# Reading a nanobody interface on a TNase-like domain

The target is a TNase-like domain-containing protein from Burkholderiales. The site is a mostly helical surface where hydrophobic side chains sit among charged ones.

Target sequence: MIEAALLCLVVGISDGDTIKVRCADQPQKVIRLAEIDAPEKAQAFGQRSKEMLSTLCFKKQAEIRPSTRDRYGRTVARVICTGTDANAAMVRSGMAWAYTRYLTDPKIQAMEIVAHRERLGLWADANPVPPWEWRKSHSKRS

Starting nanobody: QVQLVETGGGLVQPGGSLRLSCTASGFDGGGIIMTWYRQAPGKQRELVAVIIVIFNETNYTDSVRGRFTISRDNTKNMVYLQMNSLKPEDTAVYYCNVLDPESWGQGTQVTVSS

Predicted structure:
């Protein structure tokens, strides 16, 4: 069964692609923003990425549109914070990458192209490193 | 729902100046990113200037850098575009956007001609 969209309160921001929400009487749950990948906390723009998502969503009502669950049990979803599509906004602002391996919405990829051309956020760096490459070179052997 | 109203356009001679204003209304109307775009006839809409509000950071497309200044009224949800040293290639309809999904106003026409 496909999970229906939910209205939840955003009660925490973990990083630029992960939030905690509370939906009605249910325990808090972790939502992973679908189709994007934000810089890691220790990576360039990691702190700014988290701050952008916090400004978009923290303490606001969010419509959670789930698509799947990951291996850790997190809901992977499109997240609309008081009318703003957070997944799209994070990419459009240059605070996250489009994660094209699983991309189903061409607007997310288009937003990345615009952010890149406009040198927004992480695209102001001449040689930006995507988080999936940064992880390979910085967090191995832990 | 965010509503956007652009004002301040007009007809101006090369070398002249105009100041465009953008008022955003509705919840979250102050936005996190405020942008000016422009679209000349037969061309795609292009970025002119952007401000990332929470970082107080600005950027401009190369053709307007040094001539245009984006700024924000600290007391209101208003964004300005000061356009100096205007050239005929600046002729376009100018739009503001506050990063709402596909939210566009009517725009304001700027015409630079002798």
């Amino acid at each position: 069964m496909i999970e229906a969209a939910l209205l939840c309160l955003v009660v925490g921001i973990s990083d630029g692609d992960t939030i905690k929400v509370r939906c009605a009487d249910q325990p808090q749950k972790v939502i992973r923003l679908a189709e994007i990948d934000a810089p890691e906390k220790a990576q360039a723009f990691g702190q700014r990425s988290k701050e952008m998502l916090s400004t978009l969503c923290f303490k606001k009502q969010a419509e959670i549109r789930p698509s799947t669950r990951d291996r850790y049990g997190r809901t992977v979803a499109r997240v609309i914070c008081t009318g703003t599509d957070a997944n799209a906004a994070m990419v459009r602002s240059g605070m996250a990458w489009a994660y094209t391996r699983y991309l189903t919405d061409p607007k997310i990829q288009a937003m990345e192209i615009v952010a890149h051309r406009e040198r927004l956020g992480l695209w102001a760096d001449a040689n930006p490193v995507p988080p999936w490459e940064w992880r390979k070179s910085h967090s191995k052997r832990s | 729902q965010v509503q956007l109203v652009e004002t301040g356009g007009g007809l101006v001679q090369p070398g002249g100046s105009l100041r465009l204003s953008c008022t955003a209304s509705g919840f979250d109307g102050g936005g996190i990113i405020m942008t000016w775009y422009r679209q000349a006839p037969g061309k795609q809409r292009e970025l002119v200037a952007v401000i990332i509000v929470i970082f107080n950071e600005t950027n401009y497309t190369d053709s307007v850098r040094g001539r245009f200044t984006i700024s924000r009224d600290n007391t209101k949800n208003m964004v300005y575009l000061q356009m100096n040293s205007l050239k005929p290639e600046d002729t376009a309809v100018y739009y503001c956007n506050v990063l709402d999904p596909e939210s566009w106003g009517q725009g304001t026409q700027v015409t630079v001609s002798s």

All structures and binding outcomes here come from computation, and none has been measured. Numbering runs sequentially along each chain, without an antibody scheme. Mutations are always in the binder, and the residues they contact are the target's. Each variant is built on and compared with the template, meaning the best design so far.

## Variant 1

Aspartate 28 goes to threonine in CDR1, while CDR2 takes isoleucine 54 to phenylalanine, phenylalanine 55 to asparagine and glutamate 57 to glutamine. Asp28 and Glu57 form salt bridges with Lys60 and Arg48 respectively, Ile54 rests on Met52 and Thr55, and Phe55 on Arg48 and Met95.

Our model suggests that this set severely hinders recognition. No reliable pose emerges, and lost charges and altered packing could both contribute.

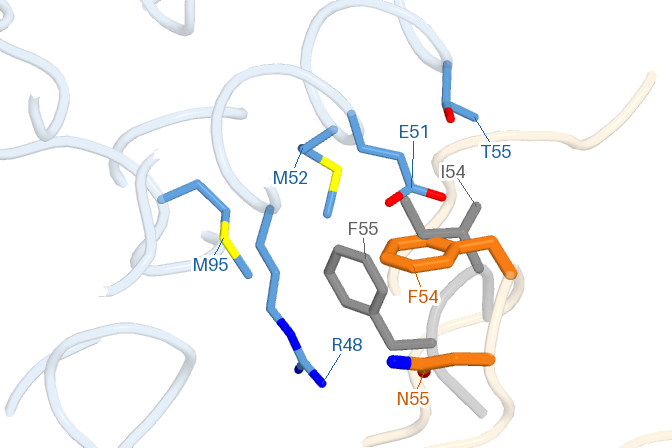
Isoleucine 54 to phenylalanine and phenylalanine 55 to asparagine near Arg48, Met52 and Met95, with old side chains gray, new ones orange and target residues blue. Throughout, dashed lines are the polar contacts of just the one model drawn; only those that persist from model to model count as bonds in the text.

## Variant 2

Isoleucine 33, which sits in CDR1 against Ser93, changes to tyrosine.

With tyrosine in place, the binder is predicted to badly underperform the template. Its placement is uncertain, perhaps because the ring needs too much room.

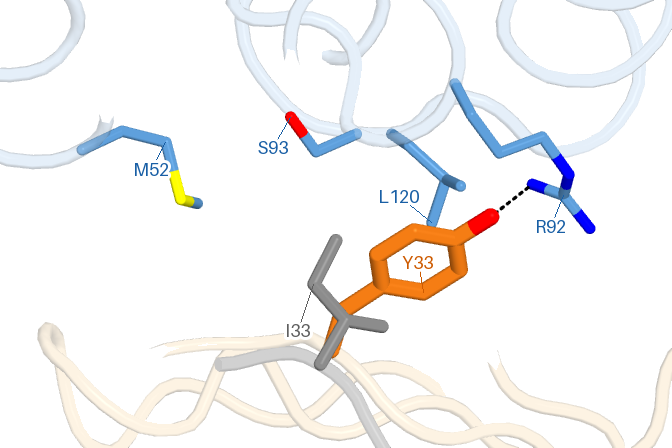
Isoleucine 33 to tyrosine near Arg92, Ser93 and Leu120.

## Variant 3

Phenylalanine 55 to aspartate replaces the ring lying on Arg48 and Met95.

My read of the prediction: probably a large loss in affinity. The model finds no convincing complex. Aspartate might pair with arginine, but that apparently cannot replace broad nonpolar contact.

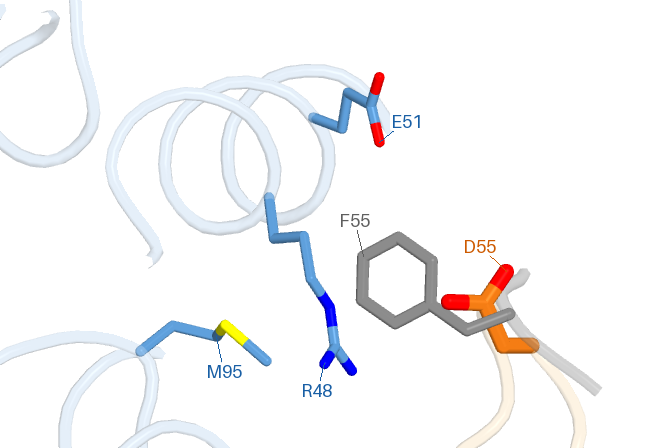
Phenylalanine 55 to aspartate beside Arg48, Glu51 and Met95.

## Variant 4

Isoleucine 33 to phenylalanine joins phenylalanine 55 to aspartate, altering the contacts with Ser93, Arg48 and Met95.

The modelled interface is plausibly far less stable, with no dependable pose. Asp55 is already very costly alone, so this says little about Phe33.

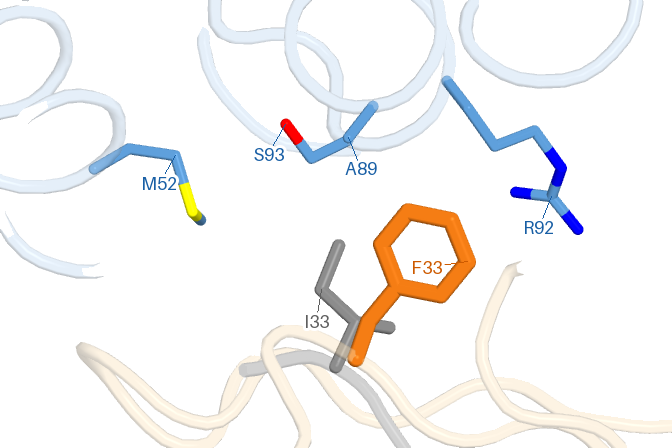
Isoleucine 33 to phenylalanine near Met52, Ala89, Arg92 and Ser93.

## Variant 5

Aspartate 28 to threonine removes the charge facing Lys60, and phenylalanine 55 to asparagine removes the ring on Arg48 and Met95.

This variant is expected to fall far short of the template in binding. The pose is unresolved, so keeping Ile54 and Glu57 seems insufficient to rescue variant 1.

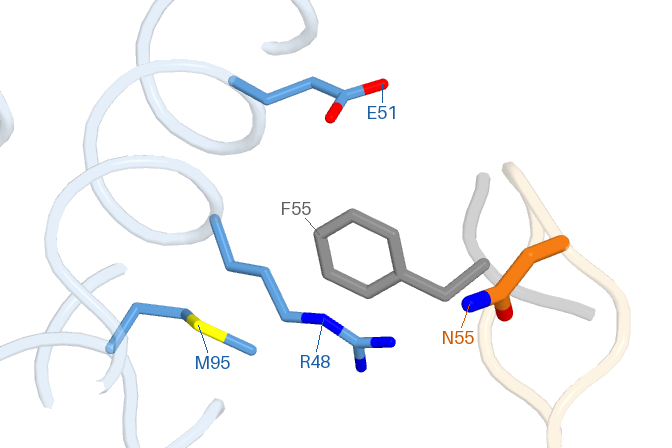
Phenylalanine 55 to asparagine near Arg48, Glu51 and Met95.

## Variant 6

Phenylalanine 55 to asparagine, at the Arg48 and Met95 contact, now comes with proline 101 to serine in CDR3. Pro101 only grazes Gly83.

Our model suggests that the pair hinders recognition, and it cannot place the binder reliably. The missing ring is my suspect, although Asn55 is not isolated here.

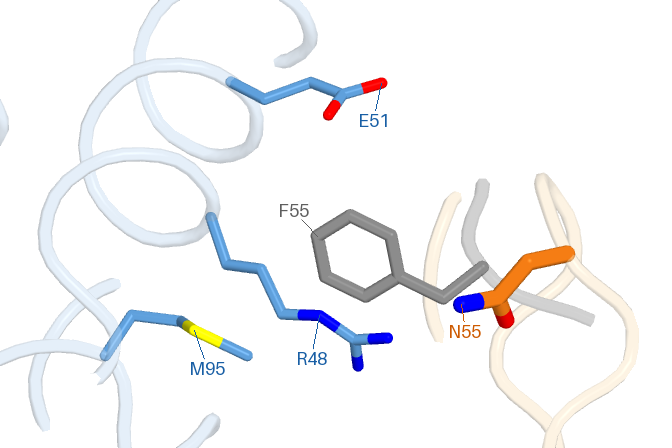
Phenylalanine 55 to asparagine, with the target's Arg48, Glu51 and Met95.

## Variant 7

CDR3 takes aspartate 100 to threonine and glutamate 102 to lysine. Asp100 brushes Gly83 and Thr84, while Glu102 has no lasting partner.

With both in place, the binder roughly matches the template in the prediction. Thr100 reaches Met111 and Lys102 stays unengaged, suggesting that neither acid matters much yet. The template stays.

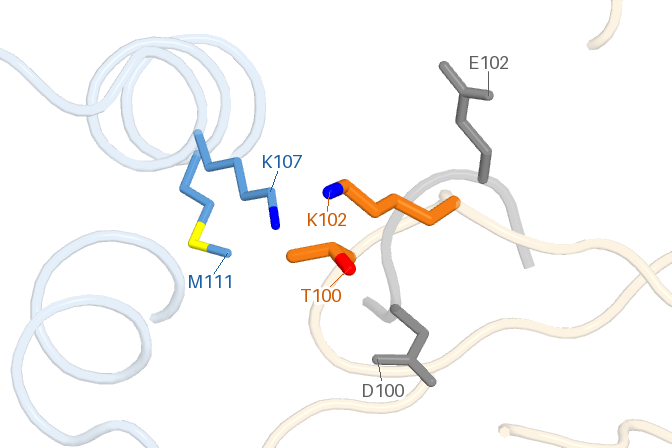
Aspartate 100 to threonine and glutamate 102 to lysine near Lys107 and Met111.

## Variant 8

The mutations are isoleucine 32 to phenylalanine, isoleucine 33 to arginine, aspartate 100 to tyrosine and glutamate 102 to aspartate. In CDR1, Ile32 leans on Met52 and Leu56, and Ile33 on Ser93. Asp100 skims Gly83 and Thr84, and Glu102 is free.

My read of the model: probably a steep drop in affinity. No trustworthy pose appears. Crowding in CDR1 is possible, but the mutations cannot be separated.

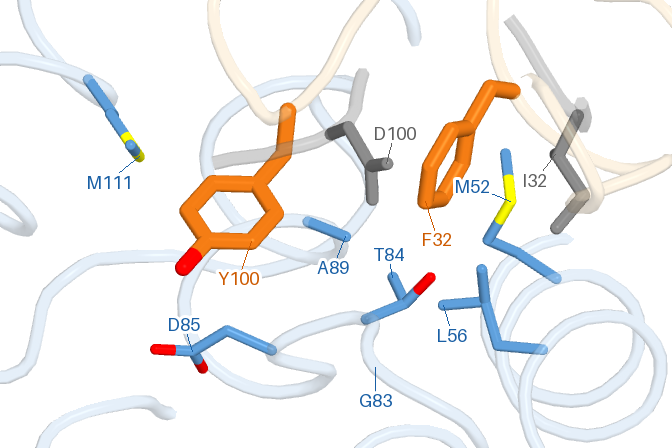
Aspartate 100 to tyrosine and isoleucine 32 to phenylalanine near Met52, Leu56, Thr84 and Met111.

## Variant 9

Phenylalanine 27 to tryptophan enlarges a CDR1 residue with no consistent target contact.

The computed interface is plausibly about as stable as before. Trp27 finds no partner either, which likely explains the indifference, and it is not kept.

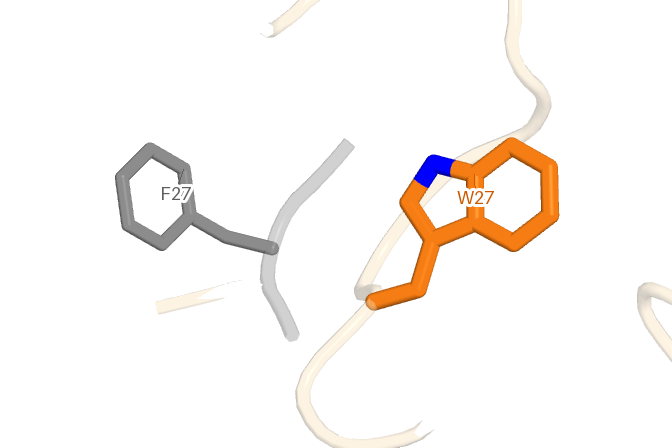
Phenylalanine 27 to tryptophan, with no target residue close enough to draw.

## Variant 10

Isoleucine 32 to arginine changes the side chain against Met52 and Leu56.

Given this mutation, the variant is expected to fall short of the template. Its pose is uncertain, but a charge probably suits this greasy patch poorly, especially with the target's Lys60 nearby.

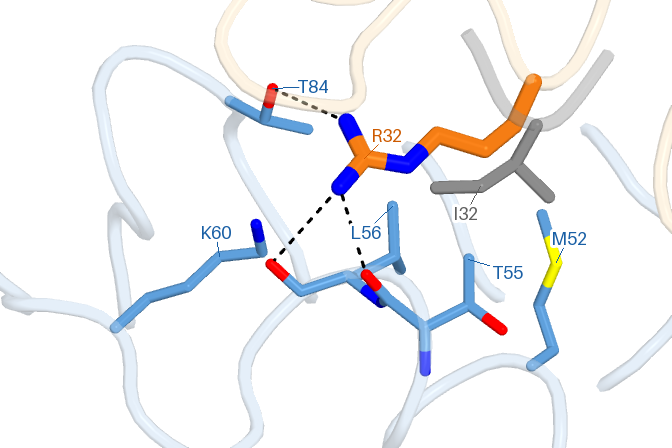
Isoleucine 32 to arginine near Met52, Leu56 and Lys60.

## Variant 11

Isoleucine 52 to leucine reshapes a CDR2 residue in marginal contact with Met52 and Gly121.

Our model suggests that leucine enhances recognition, so this becomes the template. Leu52 settles against Ser93, which the binder's Ile33 gives up. Moving the branch point outward plausibly improves fit without adding bulk.

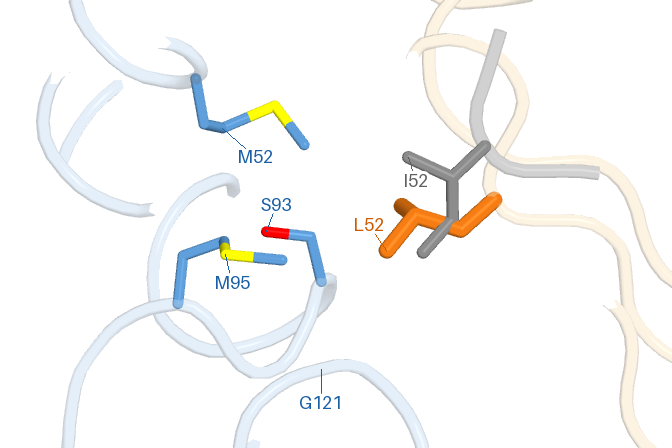
Isoleucine 52 to leucine among Met52, Ser93, Met95 and Gly121.

## Variant 12

Glycine 29 to phenylalanine and isoleucine 33 to valine both lie in CDR1. Gly29 has no regular partner, and Ile33 now touches Arg92 and Leu120.

With these in place, the binder is predicted to outperform the template, and both carry forward. Val33 keeps those contacts and adds Ser93, while Phe29 stays unengaged. The hydrogen bond to the target's Glu118 passes from the binder's Tyr37 to its Thr35, and Phe55 gains Met52. A smaller residue 33 may permit closer seating, though Phe29 could act indirectly.

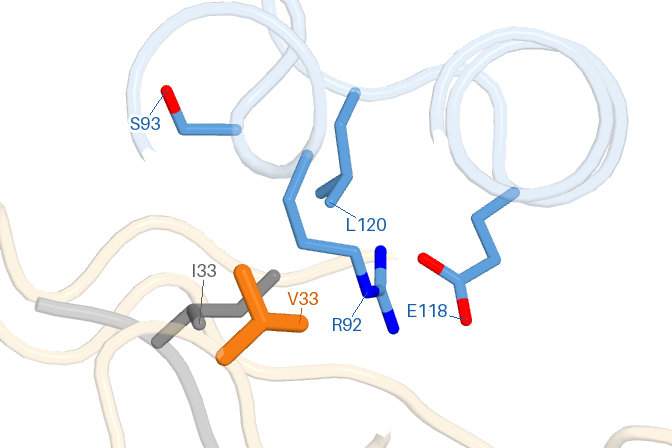
Isoleucine 33 to valine near Arg92, Ser93, Glu118 and Leu120.

## Variant 13

Leucine 99, in CDR3 against Arg92 and Val114, becomes phenylalanine.

My read of the prediction: probably a gain in affinity, making this the template. Phe99 spans Ala88, Ala89, Arg92 and Met111, where the small alanines likely leave room for a ring. The binder's Asp100 leaves Met111 and the like-charged Asp85 to hydrogen-bond with Thr84, and Tyr37 regains its bond to Glu118.

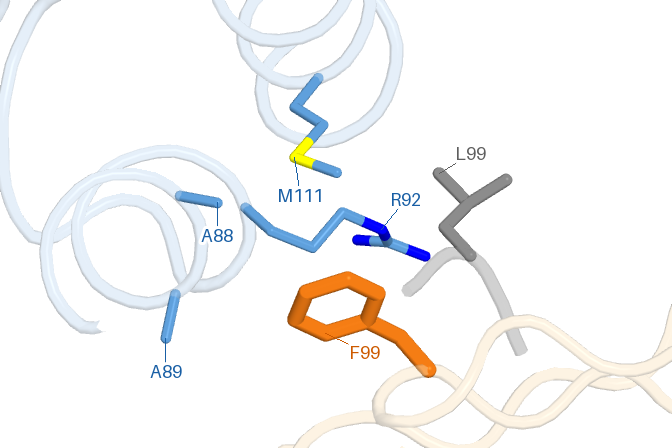
Leucine 99 to phenylalanine against Ala88, Ala89, Arg92 and Met111.

## Variant 14

Aspartate 100 to tyrosine replaces the residue that touches and hydrogen-bonds with Thr84.

The modelled interface is plausibly less stable, so the template stands. Tyr100 lies on Thr84 and Asp85 and bonds to the Asp85 backbone. In this orientation, a ring on a polar patch may not repay the lost Thr84 bond.

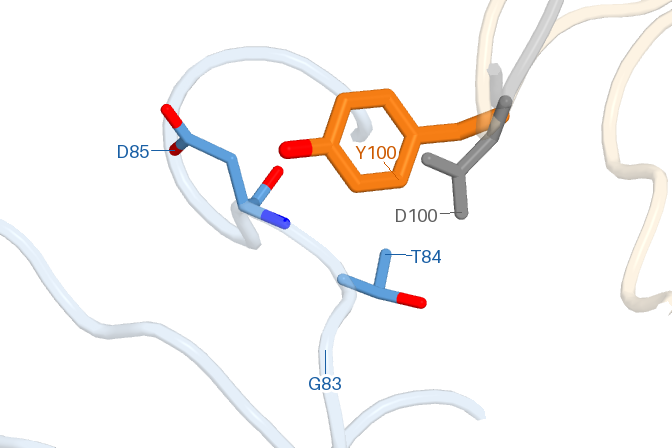
Aspartate 100 to tyrosine beside Gly83, Thr84 and Asp85.

## Variant 15

Isoleucine 54 to phenylalanine comes with proline 101 to serine. Ile54 contacts Met52 and Thr55, while Pro101 has no steady partner.

The variant is expected to fall short of the template in binding. Phe54 adds Glu51 and Ser101 remains free, but the Tyr37–Glu118 and Asp100–Thr84 hydrogen bonds disappear, and the binder's Arg65 approaches the target's Arg119. Either mutation might shift the binder unfavorably.

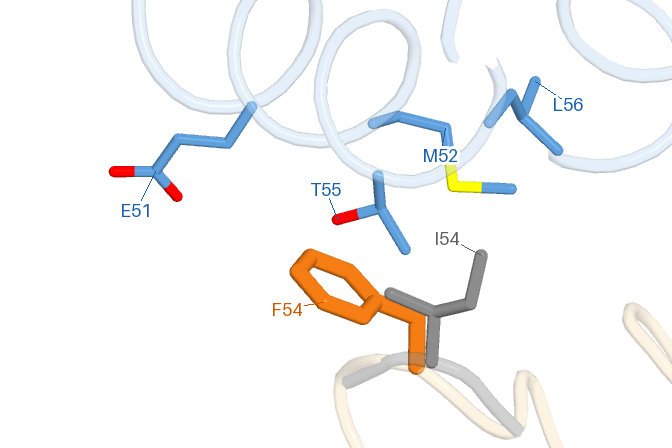
Isoleucine 54 to phenylalanine near Glu51, Met52, Thr55 and Leu56.

## Variant 16

Phenylalanine 55 to lysine replaces a ring that now covers Arg48, Glu51, Met52 and Met95.

Our model suggests that lysine greatly hinders recognition, leaving no credible pose. Acidic, neutral polar and basic replacements all fare poorly here, which points to a need for hydrophobic surface.

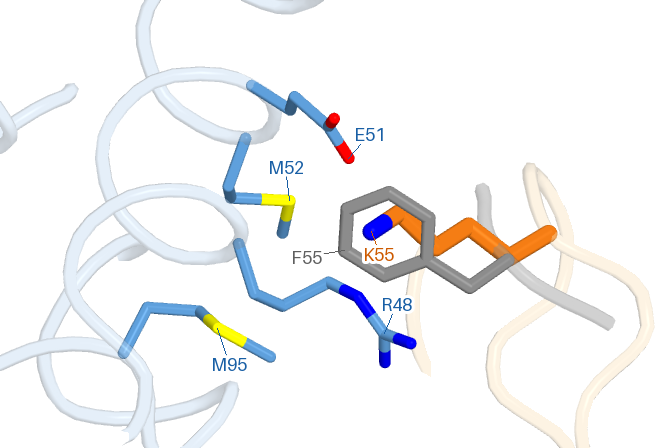
Phenylalanine 55 to lysine among Arg48, Glu51, Met52 and Met95.

## Variant 17

CDR1 takes glycine 30 to serine and methionine 34 to tryptophan, and CDR3 takes aspartate 100 to tyrosine and proline 101 to serine. Only Asp100 has a steady partner, Thr84.

With this set in place, the binder is predicted to outperform the template and replaces it. Tyr100 now lies on Ala110, Met111 and Val114. Ser30 grazes Thr84, while Trp34 and Ser101 make no lasting contact. The binder's Ile32 gains Ala89, the Phe99 backbone bonds to Arg92, and Glu57 trades its Arg48 salt bridge for the Gly121 backbone. The Tyr37–Glu118 bond is lost.

Tyr100 alone is unfavorable in variant 14, so its companions may help steer it onto this more hydrophobic patch. The credit belongs to the combination.

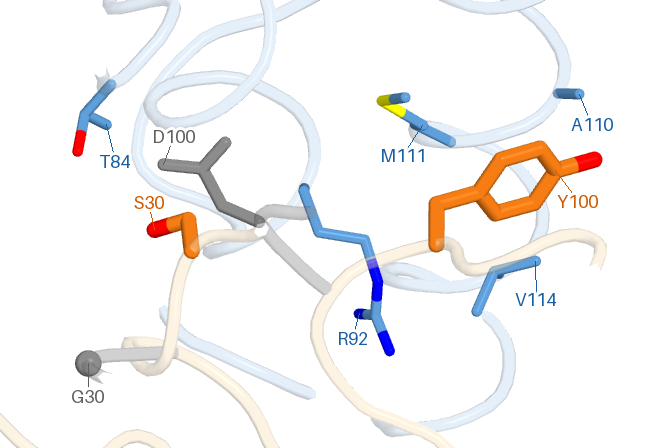
Aspartate 100 to tyrosine and glycine 30 to serine near Thr84, Ala110, Met111 and Val114.

## Variant 18

The mutations are threonine 35 to methionine, glutamate 57 to proline, asparagine 59 to lysine and tyrosine 100 to phenylalanine. Thr35 in CDR1 skims Arg92 and Glu118. In CDR2, Glu57 and Asn59 bond to the backbones of Gly121 and Glu118 respectively. Tyr100 covers Ala110, Met111 and Val114.

My read of the model: probably a major loss in affinity, with no settled pose. Disrupted hydrogen bonds and a proline-strained CDR2 are plausible causes, but neither is isolated.

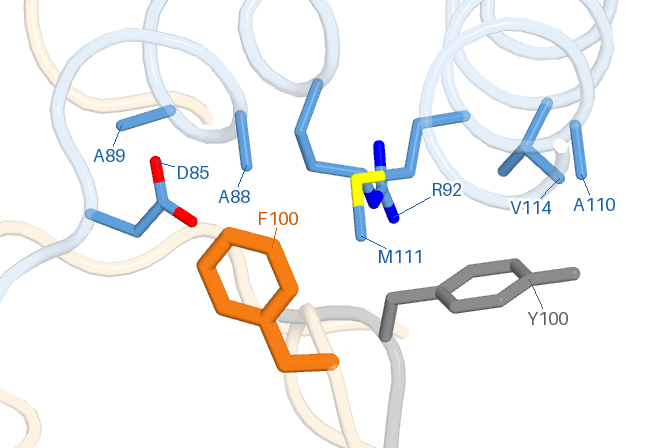
Tyrosine 100 to phenylalanine near Ala110, Met111 and Val114.

## What this target wants

Variant 17 is the best design, carrying the mutations from variants 11, 12 and 13 along with its own. It is predicted to bind far better than the start, with a confidently modelled interface.

Final sequence: QVQLVETGGGLVQPGGSLRLSCTASGFDFSGIVWTWYRQAPGKQRELVAVILVIFNETNYTDSVRGRFTISRDNTKNMVYLQMNSLKPEDTAVYYCNVFYSESWGQGTQVTVSS

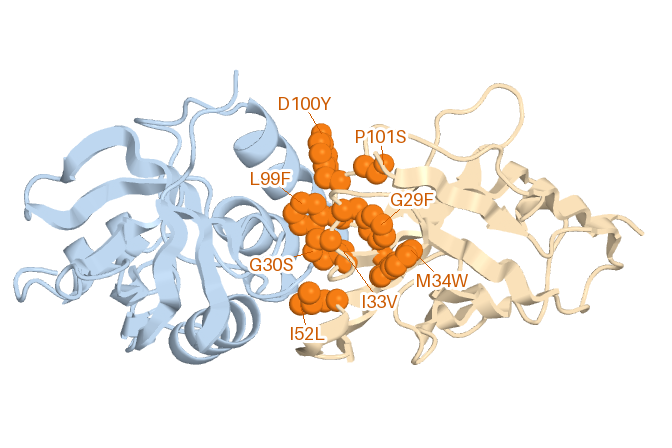
The final complex, with the target pale blue, the binder pale orange and side chains that differ from the start as orange spheres.

The predictions favor aromatic rings at three binder positions: Phe55 over Arg48, Glu51, Met52 and Met95, Phe99 over Ala88, Ala89, Arg92 and Met111, and Tyr100 over Ala110, Met111 and Val114. That last ring is favored only alongside its companion mutations.

They also favor aliphatic side chains at Ile32 on Ala89, Val33 on Arg92 and Leu120, Leu52 on Ser93, and Ile54 on Met52 and Thr55. The binder's Leu47 and Val50 cover Glu118, its Glu57 and Asn59 bond to target backbone, and its Glu102 pairs with Lys107. Its Arg65 remains near the target's Arg119, a possible repulsion left untested.

The predictions argue against polar or charged residues at binder position 55, arginine at 32 and bulky side chains at 33. Throughout, they seem to reward nonpolar side chains sized to the surface beneath them.